# Mutating a minibinder against an oomycete decarboxylase

The target was 2-oxo-4-hydroxy-4-carboxy-5-ureidoimidazoline decarboxylase from Oomycota, and the starting design was a 68-residue minibinder. Every structure and binding outcome described here was computed, and none was measured.

Target sequence: MNAPTVEPLNHLPADELAKKLLYCCGSQAWVQRMLTARPYLSMDDLIAKAAAADAQLSHADWKEAFAAHPEIGTKSKAISKWEAQEQRGASTAAETTLDQLAAGNQDYKARFGYIYIVCATGKSADEMLQILQRRLTHSAADELPVAAHEQSKITIIRLRKLVDEYVAS

Starting design: MSLTFKEVLIEVLAKYFKKYLADPSNEEVKEAMIQVHFYLKNNYGLDEFDDDELELFAQIEDFFPELR

Here is the predicted structure of the unmutated complex.
Amino acid sequence: MNAPTVEPLNHLPADELAKKLLYCCGSQAWVQRMLTARPYLSMDDLIAKAAAADAQLSHADWKEAFAAHPEIGTKSKAISKWEAQEQRGASTAAETTLDQLAAGNQDYKARFGYIYIVCATGKSADEMLQILQRRLTHSAADELPVAAHEQSKITIIRLRKLVDEYVAS
Amino acid sequence: MSLTFKEVLIEVLAKYFKKYLADPSNEEVKEAMIQVHFYLKNNYGLDEFDDDELELFAQIEDFFPELR
């Protein structure tokens, strides 16, 4: 199995690479550190440089990164409410779960000032809700590093996707 | 029965795409569909999706190429 190549990222114009990196992590400080870290020598080197950039982010930088994520489920809740008024029994168990997560996300945002960030890989819907409820009990000081760690996992997923797009094309 | 969160989102995405096809002028359905599609494509690795799920993404992306 061939490893993905990172070399195309080394040859992109800085402004074009910045846009793609911003998609991976929504912090300008992180993006600038990654641009400075070129050339990337391998996928492992890219990931290591991403982790080094993460380590340098301030609290404000992390909150900037979190703000780039969509607020999942808010539109689903409106649709589910409309369906209940119009079509009775149109909501599924999946929609109910997403509505519960959306409600918890609003509580989380009200408490911490940023949305609930979690890497969802390998998690059941029940685990997503349980993690949210547990994290709601954290102090703001304890929660920010937890959210930042979850953002870092998502950043790696998005970096792999970015590299794979160049290998596939 | 405990669904994975991915399976929850795929079921919702499939439902919203069907609703979008039935009424493309419904902006709330369109926005919800785009939001769920974006989340799936950008919070899971592509290797976590089976062929039917990838085909669903491809069908939606024919309408919204910016989601690719």
């Amino acid at each position: 199995m061939n490893a993905p190549t990172v070399e195309p990222l080394n040859h992109l114009p800085a402004d074009e690479l910045a846009k793609k990196l911003l998609y991976c992590c929504g912090s300008q400080a992180w993006v600038q550190r990654m641009l400075t870290a070129r050339p990337y020598l391998s996928m492992d080197d890219l990931i290591a440089k991403a982790a080094a950039a993460d380590a340098q982010l301030s609290h404000a930088d992390w909150k900037e990164a979190f703000a780039a994520h969509p607020e999942i489920g808010t539109k689903s809740k409106a649709i589910s409410k409309w369906e209940a008024q119009e079509q009775r029994g149109a909501s599924t168990a999946a929609e109910t779960t997403l509505d519960q997560l959306a409600a918890g996300n609003q509580d989380y945002k009200a408490r911490f000032g940023y949305i609930y960030i979690v890497c969802a890989t390998g998690k059941s819907a029940d685990e997503m809700l349980q993690i949210l409820q547990r994290r709601l009990t954290h102090s703001a000081a304890d929660e920010l590093p937890v959210a930042a760690h979850e953002q870092s996992k998502i950043t790696i997923i998005r970096l792999r996707k970015l590299v794979d797009e160049y290998v596939a094309s | 029965m405990s669904l994975t969160f991915k399976e929850v989102l795929i079921e919702v995405l499939a439902k919203y795409f069907k609703k979008y096809l039935a009424d493309p002028s419904n902006e709330e359905v369109k926005e919800a569909m785009i939001q769920v599609h974006f989340y799936l494509k950008n919070n899971y690795g592509l290797d976590e999706f089976d062929d039917d799920e990838l085909e669903l993404f491809a069908q939606i992306e024919d309408f919204f190429p910016e989601l690719r």

The binder laid two helices against the target. On the first, Phe5, Val8, Leu9 and Val12 covered a largely nonpolar patch that included target Ala94, Leu98, Leu101 and Met128, while binder Lys15 and Lys19 met acidic side chains. The second helix ran from target Ile79 and Lys75, past the loop carrying Pro70 and Ile72, to the target's basic Arg158 and Lys161. Each trial mutated the best design so far, called the parent, and was compared with it. Mutations always refer to binder residues.

Trial 1. The mutations were p.Leu3Met/p.Thr4Ser/p.Lys19Arg. In the opening loop, Leu3 shared a backbone hydrogen bond with target Ala125 and Thr4 brushed the surface nearby, while Lys19 formed a salt bridge with target Glu83. Predicted binding was about the same, and the parent stayed. Met3 kept the backbone bond, which needs no particular side chain. Arg19 kept the bridge and reached target Trp82, but sat near the like charge of target Arg88, and binder Tyr16 lost target Ser76. Gains and losses may have cancelled.

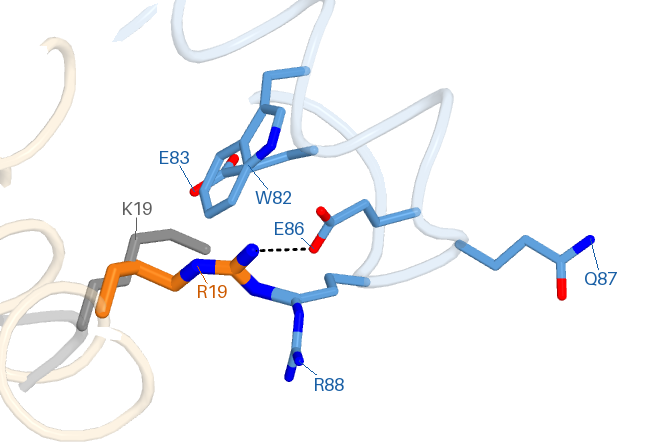
The p.Lys19Arg site, with the old side chain gray, the new one orange, and target residues including Trp82, Glu83 and Arg88 blue. Here and below, any dashes link polar atoms that lie close in one sampled model; the text goes by what most predictions agree on, which may be fewer bonds.

Trial 2. Next came p.Lys15Glu/p.Glu28Pro/p.Ala32Leu. Lys15 had bridged to target Glu83 and Glu95, and on the second helix Glu28 grazed target Lys75 while Ala32 rested against it. The variant was predicted to bind far more weakly and could not be placed reliably. Charge repulsion, a helix-disrupting proline and crowding by leucine were all plausible causes, but could not be separated.

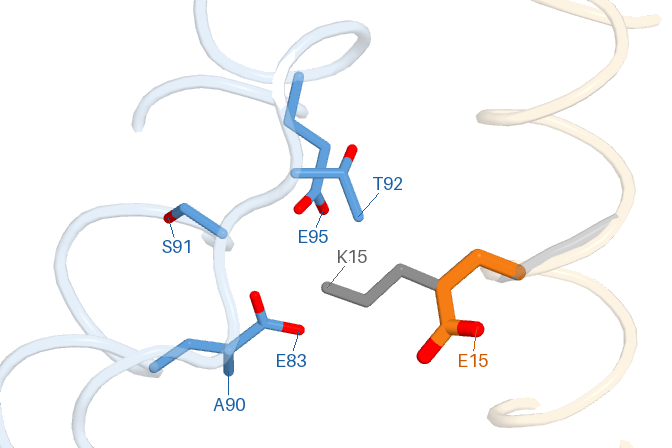
The p.Lys15Glu site near target Glu83 and Glu95, with the variant laid onto the parent's pose.

Trial 3. In p.Lys15Arg/p.Val36Asn, the same bridging lysine changed along with a second-helix valine that only skimmed target Ile72. Predicted binding was weaker, with no trustworthy arrangement of the complex. Since arginine preserves the charge, suspicion fell more on polar Asn36, which may have disturbed the binder's own packing.

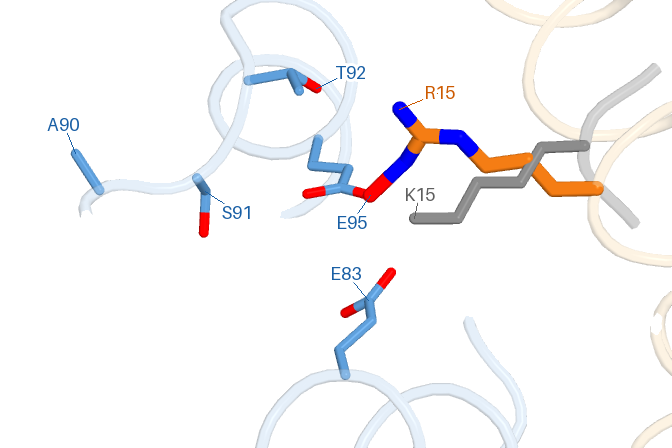
The p.Lys15Arg site with target Glu83, Thr92 and Glu95.

Trial 4. The set p.Ala32Gly/p.Phe38Leu/p.Lys41Thr lay entirely in the second helix. Ala32 had touched target Lys75, Phe38 had leaned on target Tyr23 and Pro70, and the Lys41 backbone had hydrogen-bonded to target Lys161. Binding came out far weaker in the prediction, and the binder's position was uncertain. Glycine and threonine both favor helices less than the residues they replaced, so the helix itself may have suffered.

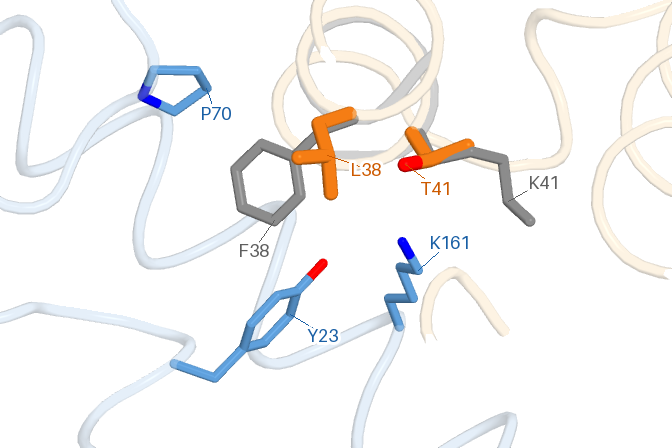
The p.Lys41Thr/p.Phe38Leu sites with target Tyr23, Pro70 and Lys161.

Trial 5. The same helix received p.Glu31Asp/p.Gln35Asn/p.Lys41Glu. Glu31 had formed a salt bridge with target Lys75, Gln35 had hydrogen-bonded to the backbone of target Glu71 and Gly73, and Lys41 had met target Lys161 through its backbone. Predicted binding was stronger, and this became the parent. Asp31 lost the bridge, while Asn35 and Glu41 kept the hydrogen bonds. Binder Asn42 gained contacts with target Pro70 and Arg158, and the backbone of binder Tyr44 bonded to target Lys161. Replacing a positive charge with a negative one beside a basic patch may have helped, though that mutation was not tested alone.

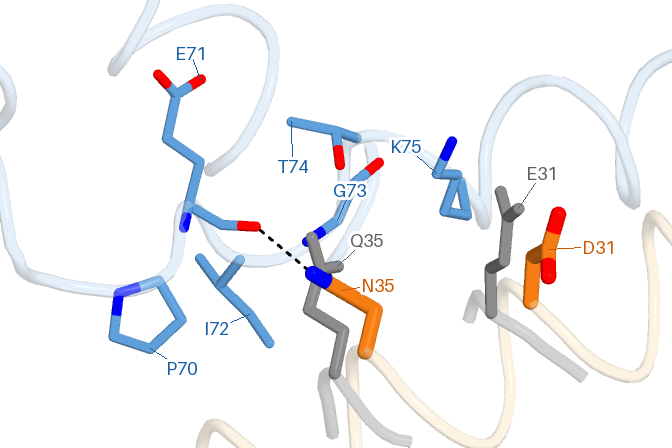
The p.Gln35Asn/p.Glu31Asp sites along target Pro70 through Lys75.

Trial 6. The new parent was given p.Lys15Glu/p.Asp31Glu/p.Tyr44Leu. Lys15 had paired with target Glu83 and Glu95, Asp31 had touched target Lys75, and Tyr44, in a loop, had lain against target Ala120. The result was far weaker predicted binding, without a dependable model of the complex. Glutamate at 31 had been tolerated in the starting design, so the charge reversal or the loss of the tyrosine ring seemed likelier causes.

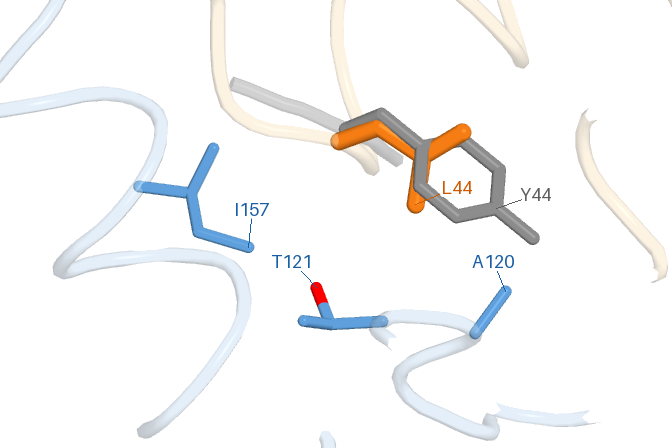
The p.Tyr44Leu site with target Ala120, Thr121 and Ile157.

Trial 7. Neighbors at the end of the second helix changed in p.Glu41Asp/p.Asn42Phe. Glu41 had bonded through its backbone to target Lys161, and Asn42 had touched target Tyr23 and Pro70 and hydrogen-bonded to target Arg158. The pair made predicted binding stronger and was carried forward. Phe42 gave up the side-chain hydrogen bond but settled against target His69, Pro70, Ile154 and Arg158, while Asp41 formed a salt bridge with target Lys161. The ring probably suited this partly nonpolar site, although the bridge could share the credit.

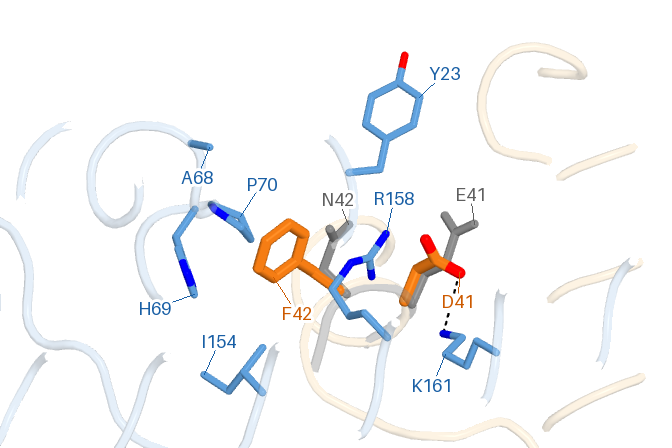
The p.Asn42Phe/p.Glu41Asp sites with target His69, Pro70, Ile154, Arg158 and Lys161.

Trial 8. This trial combined p.Lys19Arg/p.His37Tyr/p.Asp41Glu. Lys19 had bridged to target Glu83 and Asp41 to target Lys161, while His37, in the second helix, had no lasting contact. Predicted binding was stronger, making this the parent. Glu41 now bridged to target Arg158 as well as Lys161, plausibly thanks to its longer reach. Arg19 kept its bridge and lay against target Trp82 and Arg88, despite the latter's like charge. Tyr37 made no consistent contact, so the interface did not explain any part it played.

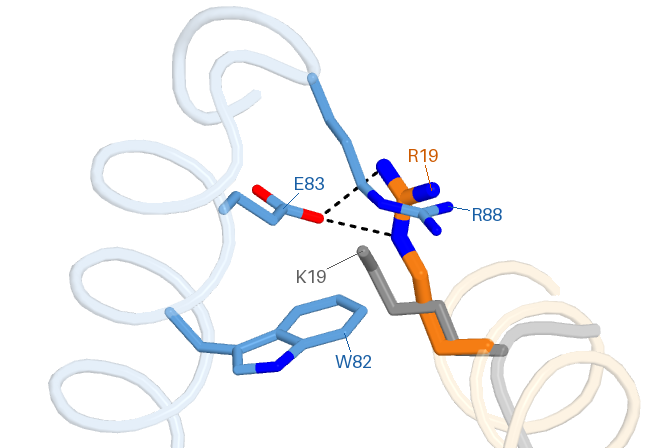
The p.Lys19Arg site with target Trp82, Glu83 and Arg88.

Trial 9. The mutations were p.Ser2Asn/p.Lys15Arg/p.Glu28Asp. Ser2 and Glu28 had been at the fringe of the interface, and Lys15 had paired with target Glu83 and Glu95. Predicted binding hardly moved, so the parent was retained. Arg15 preserved those bridges, suggesting that either basic residue could serve. Asp28 gained a bridge to target Lys75, while binder Leu9 lost target Leu98.

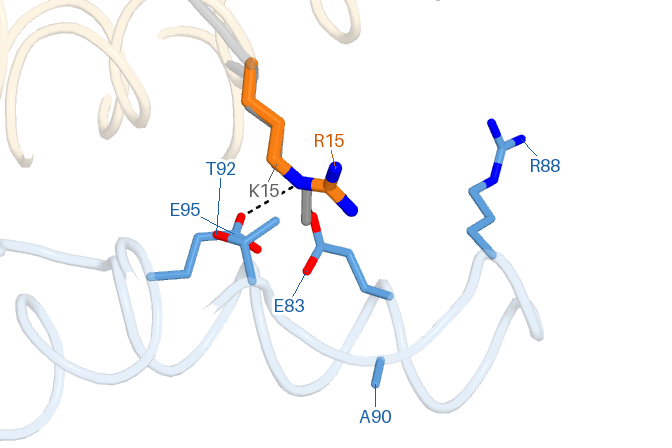
The p.Lys15Arg site among target Glu83, Arg88, Thr92 and Glu95.

Trial 10. In p.Glu11Asp/p.Glu41Pro/p.Leu46Val, first-helix Glu11 had touched target Ala94, Glu41 had bridged to target Arg158 and Lys161, and loop residue Leu46 had grazed that lysine. Far weaker binding was predicted. Asp11 and Val46 made much the same contacts as before, but Pro41 kept only the backbone hydrogen bonds. The missing salt bridges, perhaps with strain from proline in a helix, offered the likeliest explanation.

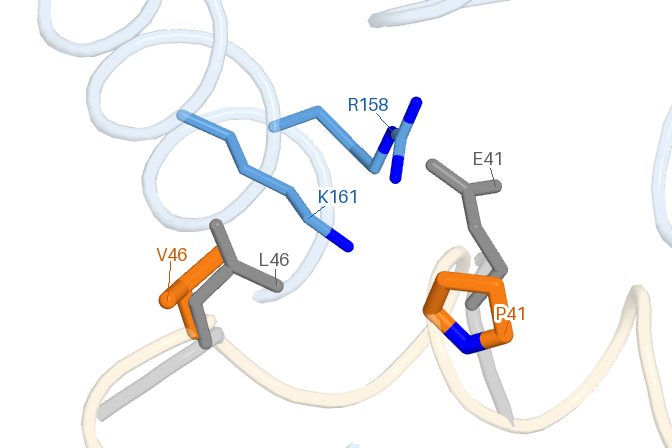
The p.Glu41Pro/p.Leu46Val sites with target Arg158 and Lys161.

Trial 11. The pair p.Leu3Met/p.Glu28Asp replaced residues in light contact, Leu3 with target Ser124 and Ala125, and Glu28 with target Ala78 and Ile79. Predicted binding was essentially unchanged, and neither mutation was kept. Met3 made a backbone hydrogen bond with target Ala125, Asp28 again bridged to target Lys75, and binder Leu9 again lost target Leu98. Polar contacts at an interface's edge often add little because water competes for them.

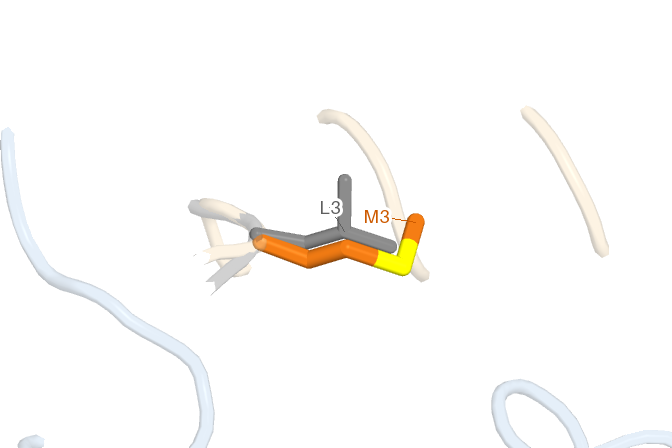
The p.Leu3Met site, with no target residue close enough to be drawn.

Trial 12. Opposite ends of the second helix changed in p.Val29Tyr/p.Glu41Trp. Val29 had rested on target Ile79, and Glu41 had paired with target Arg158 and Lys161. Predicted binding became weaker. Tyr29 added contact with target Trp82 and a hydrogen bond to target Glu83, but binder Arg19 lost its hold on that tryptophan, and Trp41 could form no salt bridge. This again suggested that the acid at 41 mattered.

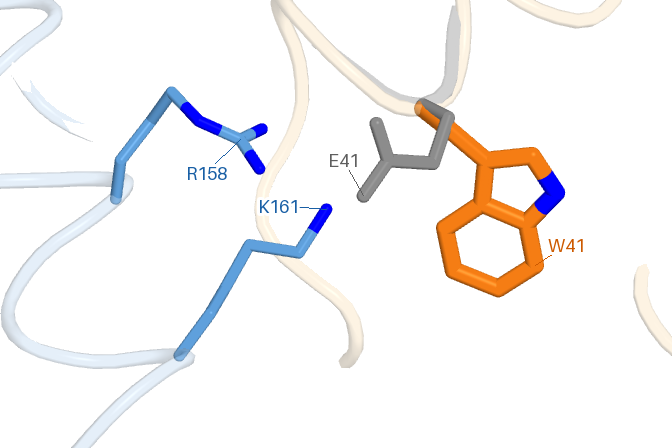
The p.Glu41Trp site with target Arg158 and Lys161.

Trial 13. Next was p.Leu3Asp/p.Arg19Lys. Leu3 had brushed target Ala125, and Arg19 had engaged target Trp82, Glu83 and Arg88. The variant was about level with the parent in predicted binding and was not adopted. Asp3 bonded to target Ala125 through its backbone, and Lys19 kept only the bridge to target Glu83. Arginine's extra packing therefore seemed dispensable, hinting that the gain in trial 8 owed more to the other mutations.

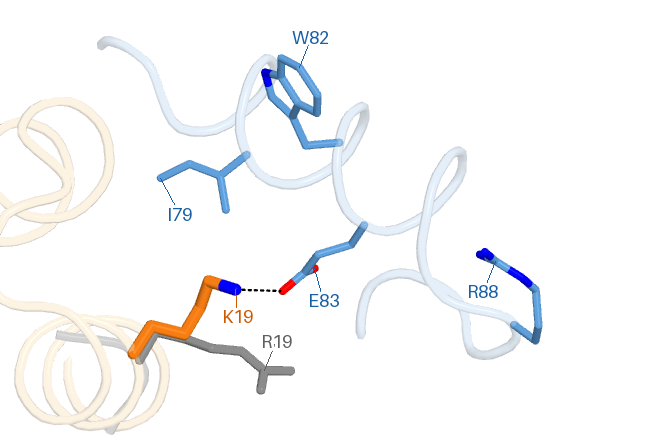
The p.Arg19Lys site with target Ile79, Trp82, Glu83 and Arg88.

Trial 14. The set p.Thr4Ser/p.Glu11Ile/p.Lys15Glu altered the peripheral Thr4, the Glu11 that touched target Ala94, and the Lys15 that bridged to target Glu83 and Glu95. Little change in binding was predicted, and the parent stood. Glu15 lost the bridges, but it and Ile11 reached target Ser91, and binder Arg19 picked up a bridge to target Glu95. These contacts may have compensated. The result cautioned against blaming the charge reversal alone for trials 2 and 6.

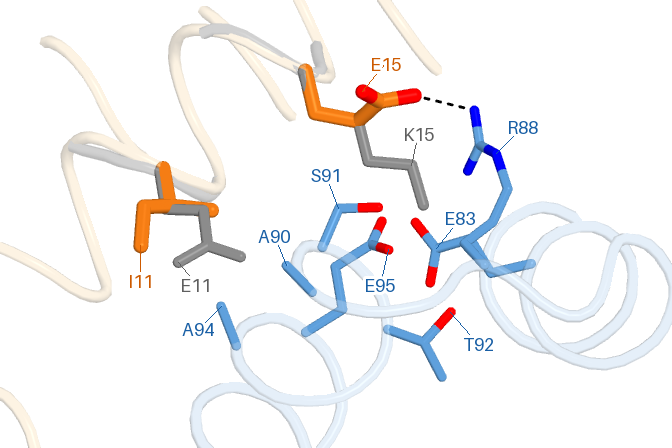
The p.Lys15Glu/p.Glu11Ile sites with target Glu83, Ser91, Ala94 and Glu95.

Trial 15. The mutations were p.Phe5Tyr/p.Glu28Ser/p.Tyr39Leu. Phe5 had nestled among target Leu98, Leu101, Ala125 and Met128, Glu28 had been peripheral, and second-helix Tyr39 had covered target Pro70 and Ile72. Predicted binding was far weaker. Tyr5 traded target Leu98 and Ala125 for Ile72 and Ala120, while Leu39 reached only target Pro70. A hydroxyl in a greasy pocket and a smaller side chain at 39 could each have been costly.

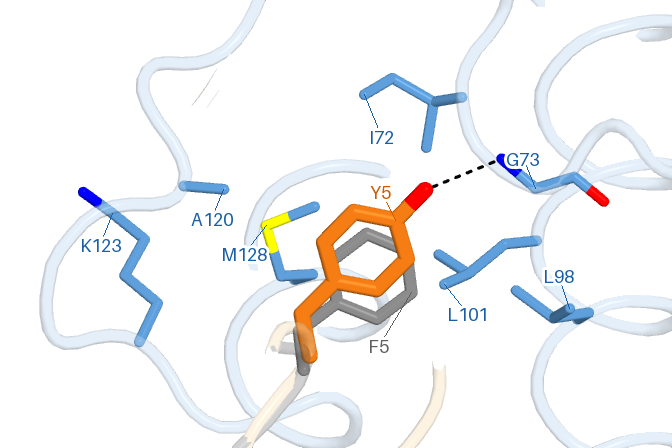
The p.Phe5Tyr site with target Ile72, Leu98, Leu101, Ala120 and Met128.

Trial 16. The first helix received p.Phe5Leu/p.Val12Pro/p.Lys15Ser. Phe5 had occupied its pocket, Val12 had touched target Ala94, Glu95 and Leu98, and Lys15 had supplied its salt bridges. Together they left predicted binding far weaker. Leu5 packed only against target Leu101 and Met128, Pro12 made no lasting contact, and Ser15 formed no bridge. Binder Val8 and Glu11 also lost contacts, as might happen if proline distorted the helix.

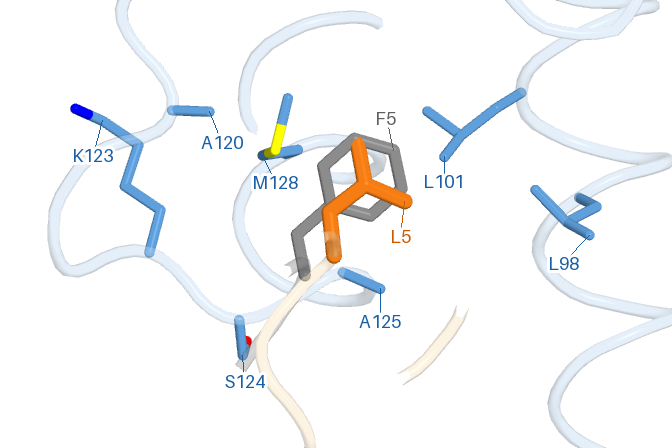
The p.Phe5Leu site with target Leu98, Leu101, Ala125 and Met128.

Trial 17. In p.Phe5Tyr/p.Leu9Gln/p.Glu41Arg, Phe5 and Leu9 had shared target Leu98, and Glu41 had paired with target Arg158 and Lys161. Computed binding was far weaker, and no reliable placement emerged. The variant put polar groups on a nonpolar face and a positive charge beside basic residues, so both helices may have lost their grip.

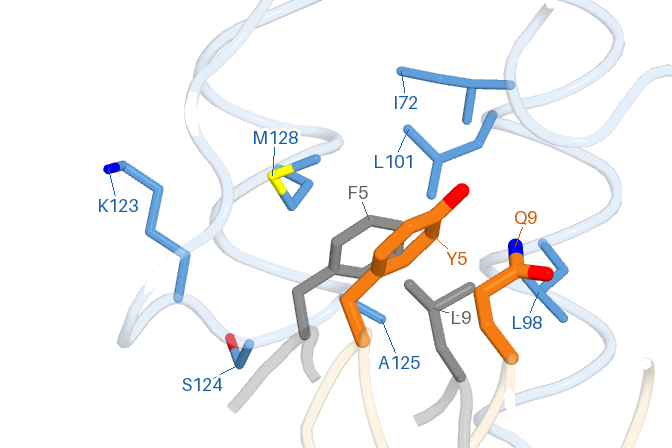
The p.Phe5Tyr/p.Leu9Gln sites with target Ile72, Leu98, Leu101 and Met128.

Trial 18. The set p.Phe5Tyr/p.Tyr16Ser/p.Arg19Lys changed the pocket residue Phe5, the Tyr16 lying on target Ser76 and Ile79, and the Arg19 bridging to target Glu83. Predicted binding was weaker. Tyr5 kept the pocket contacts, but Ser16 fell out of touch and Lys19 bridged to target Glu86 instead. Binder Leu9 and Glu11 also lost their packing. Since lysine at 19 had been tolerated, the missing ring at 16 or the added hydroxyl at 5 was the likelier cause.

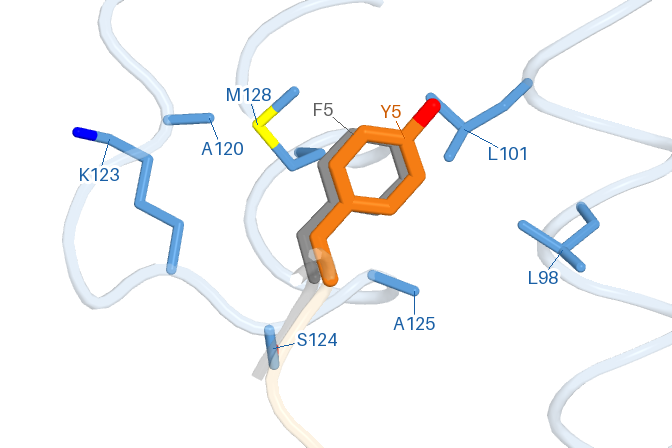
The p.Phe5Tyr site with target Leu98, Leu101, Lys123, Ala125 and Met128.

The best design overall was the one from trial 8. It carried p.Lys19Arg/p.Glu31Asp/p.Gln35Asn/p.His37Tyr/p.Lys41Glu/p.Asn42Phe relative to the start, with far stronger predicted binding and a confidently modelled interface.

Final design: MSLTFKEVLIEVLAKYFKRYLADPSNEEVKDAMINVYFYLEFNYGLDEFDDDELELFAQIEDFFPELR

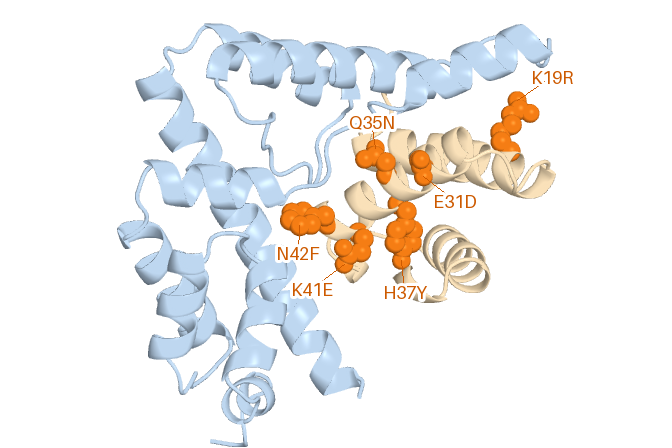
The whole final complex, with the target pale blue, the binder pale orange, and side chains that differ from the start as orange spheres.

On the binder's first helix, the predictions favored a nonpolar face of Phe5, Val8, Leu9 and Val12 over the patch around target Leu98, with Tyr16 against target Ile79. Every variant that replaced Phe5 had weaker predicted binding, though each carried other mutations too. Lysine or arginine served at binder positions 15 and 19, opposite target Glu83 and Glu95, and an acid at 15 was tolerated in only one combination.

On the second helix, the predictions favored an acid at 41, probably best as glutamate, facing target Arg158 and Lys161, together with phenylalanine at 42 against target Pro70 and Ile154. Binder Asn35 hydrogen-bonded to the backbone of the target loop, the rings of binder Phe38 and Tyr39 covered that loop, and binder Tyr44 lay on target Ala120. The predictions disfavored combinations that put proline in a helix, shrank contacting aromatic residues, made nonpolar helix positions polar or removed the acid at 41. New polar contacts at the rim, at binder positions 3 and 28, brought no clear predicted gain.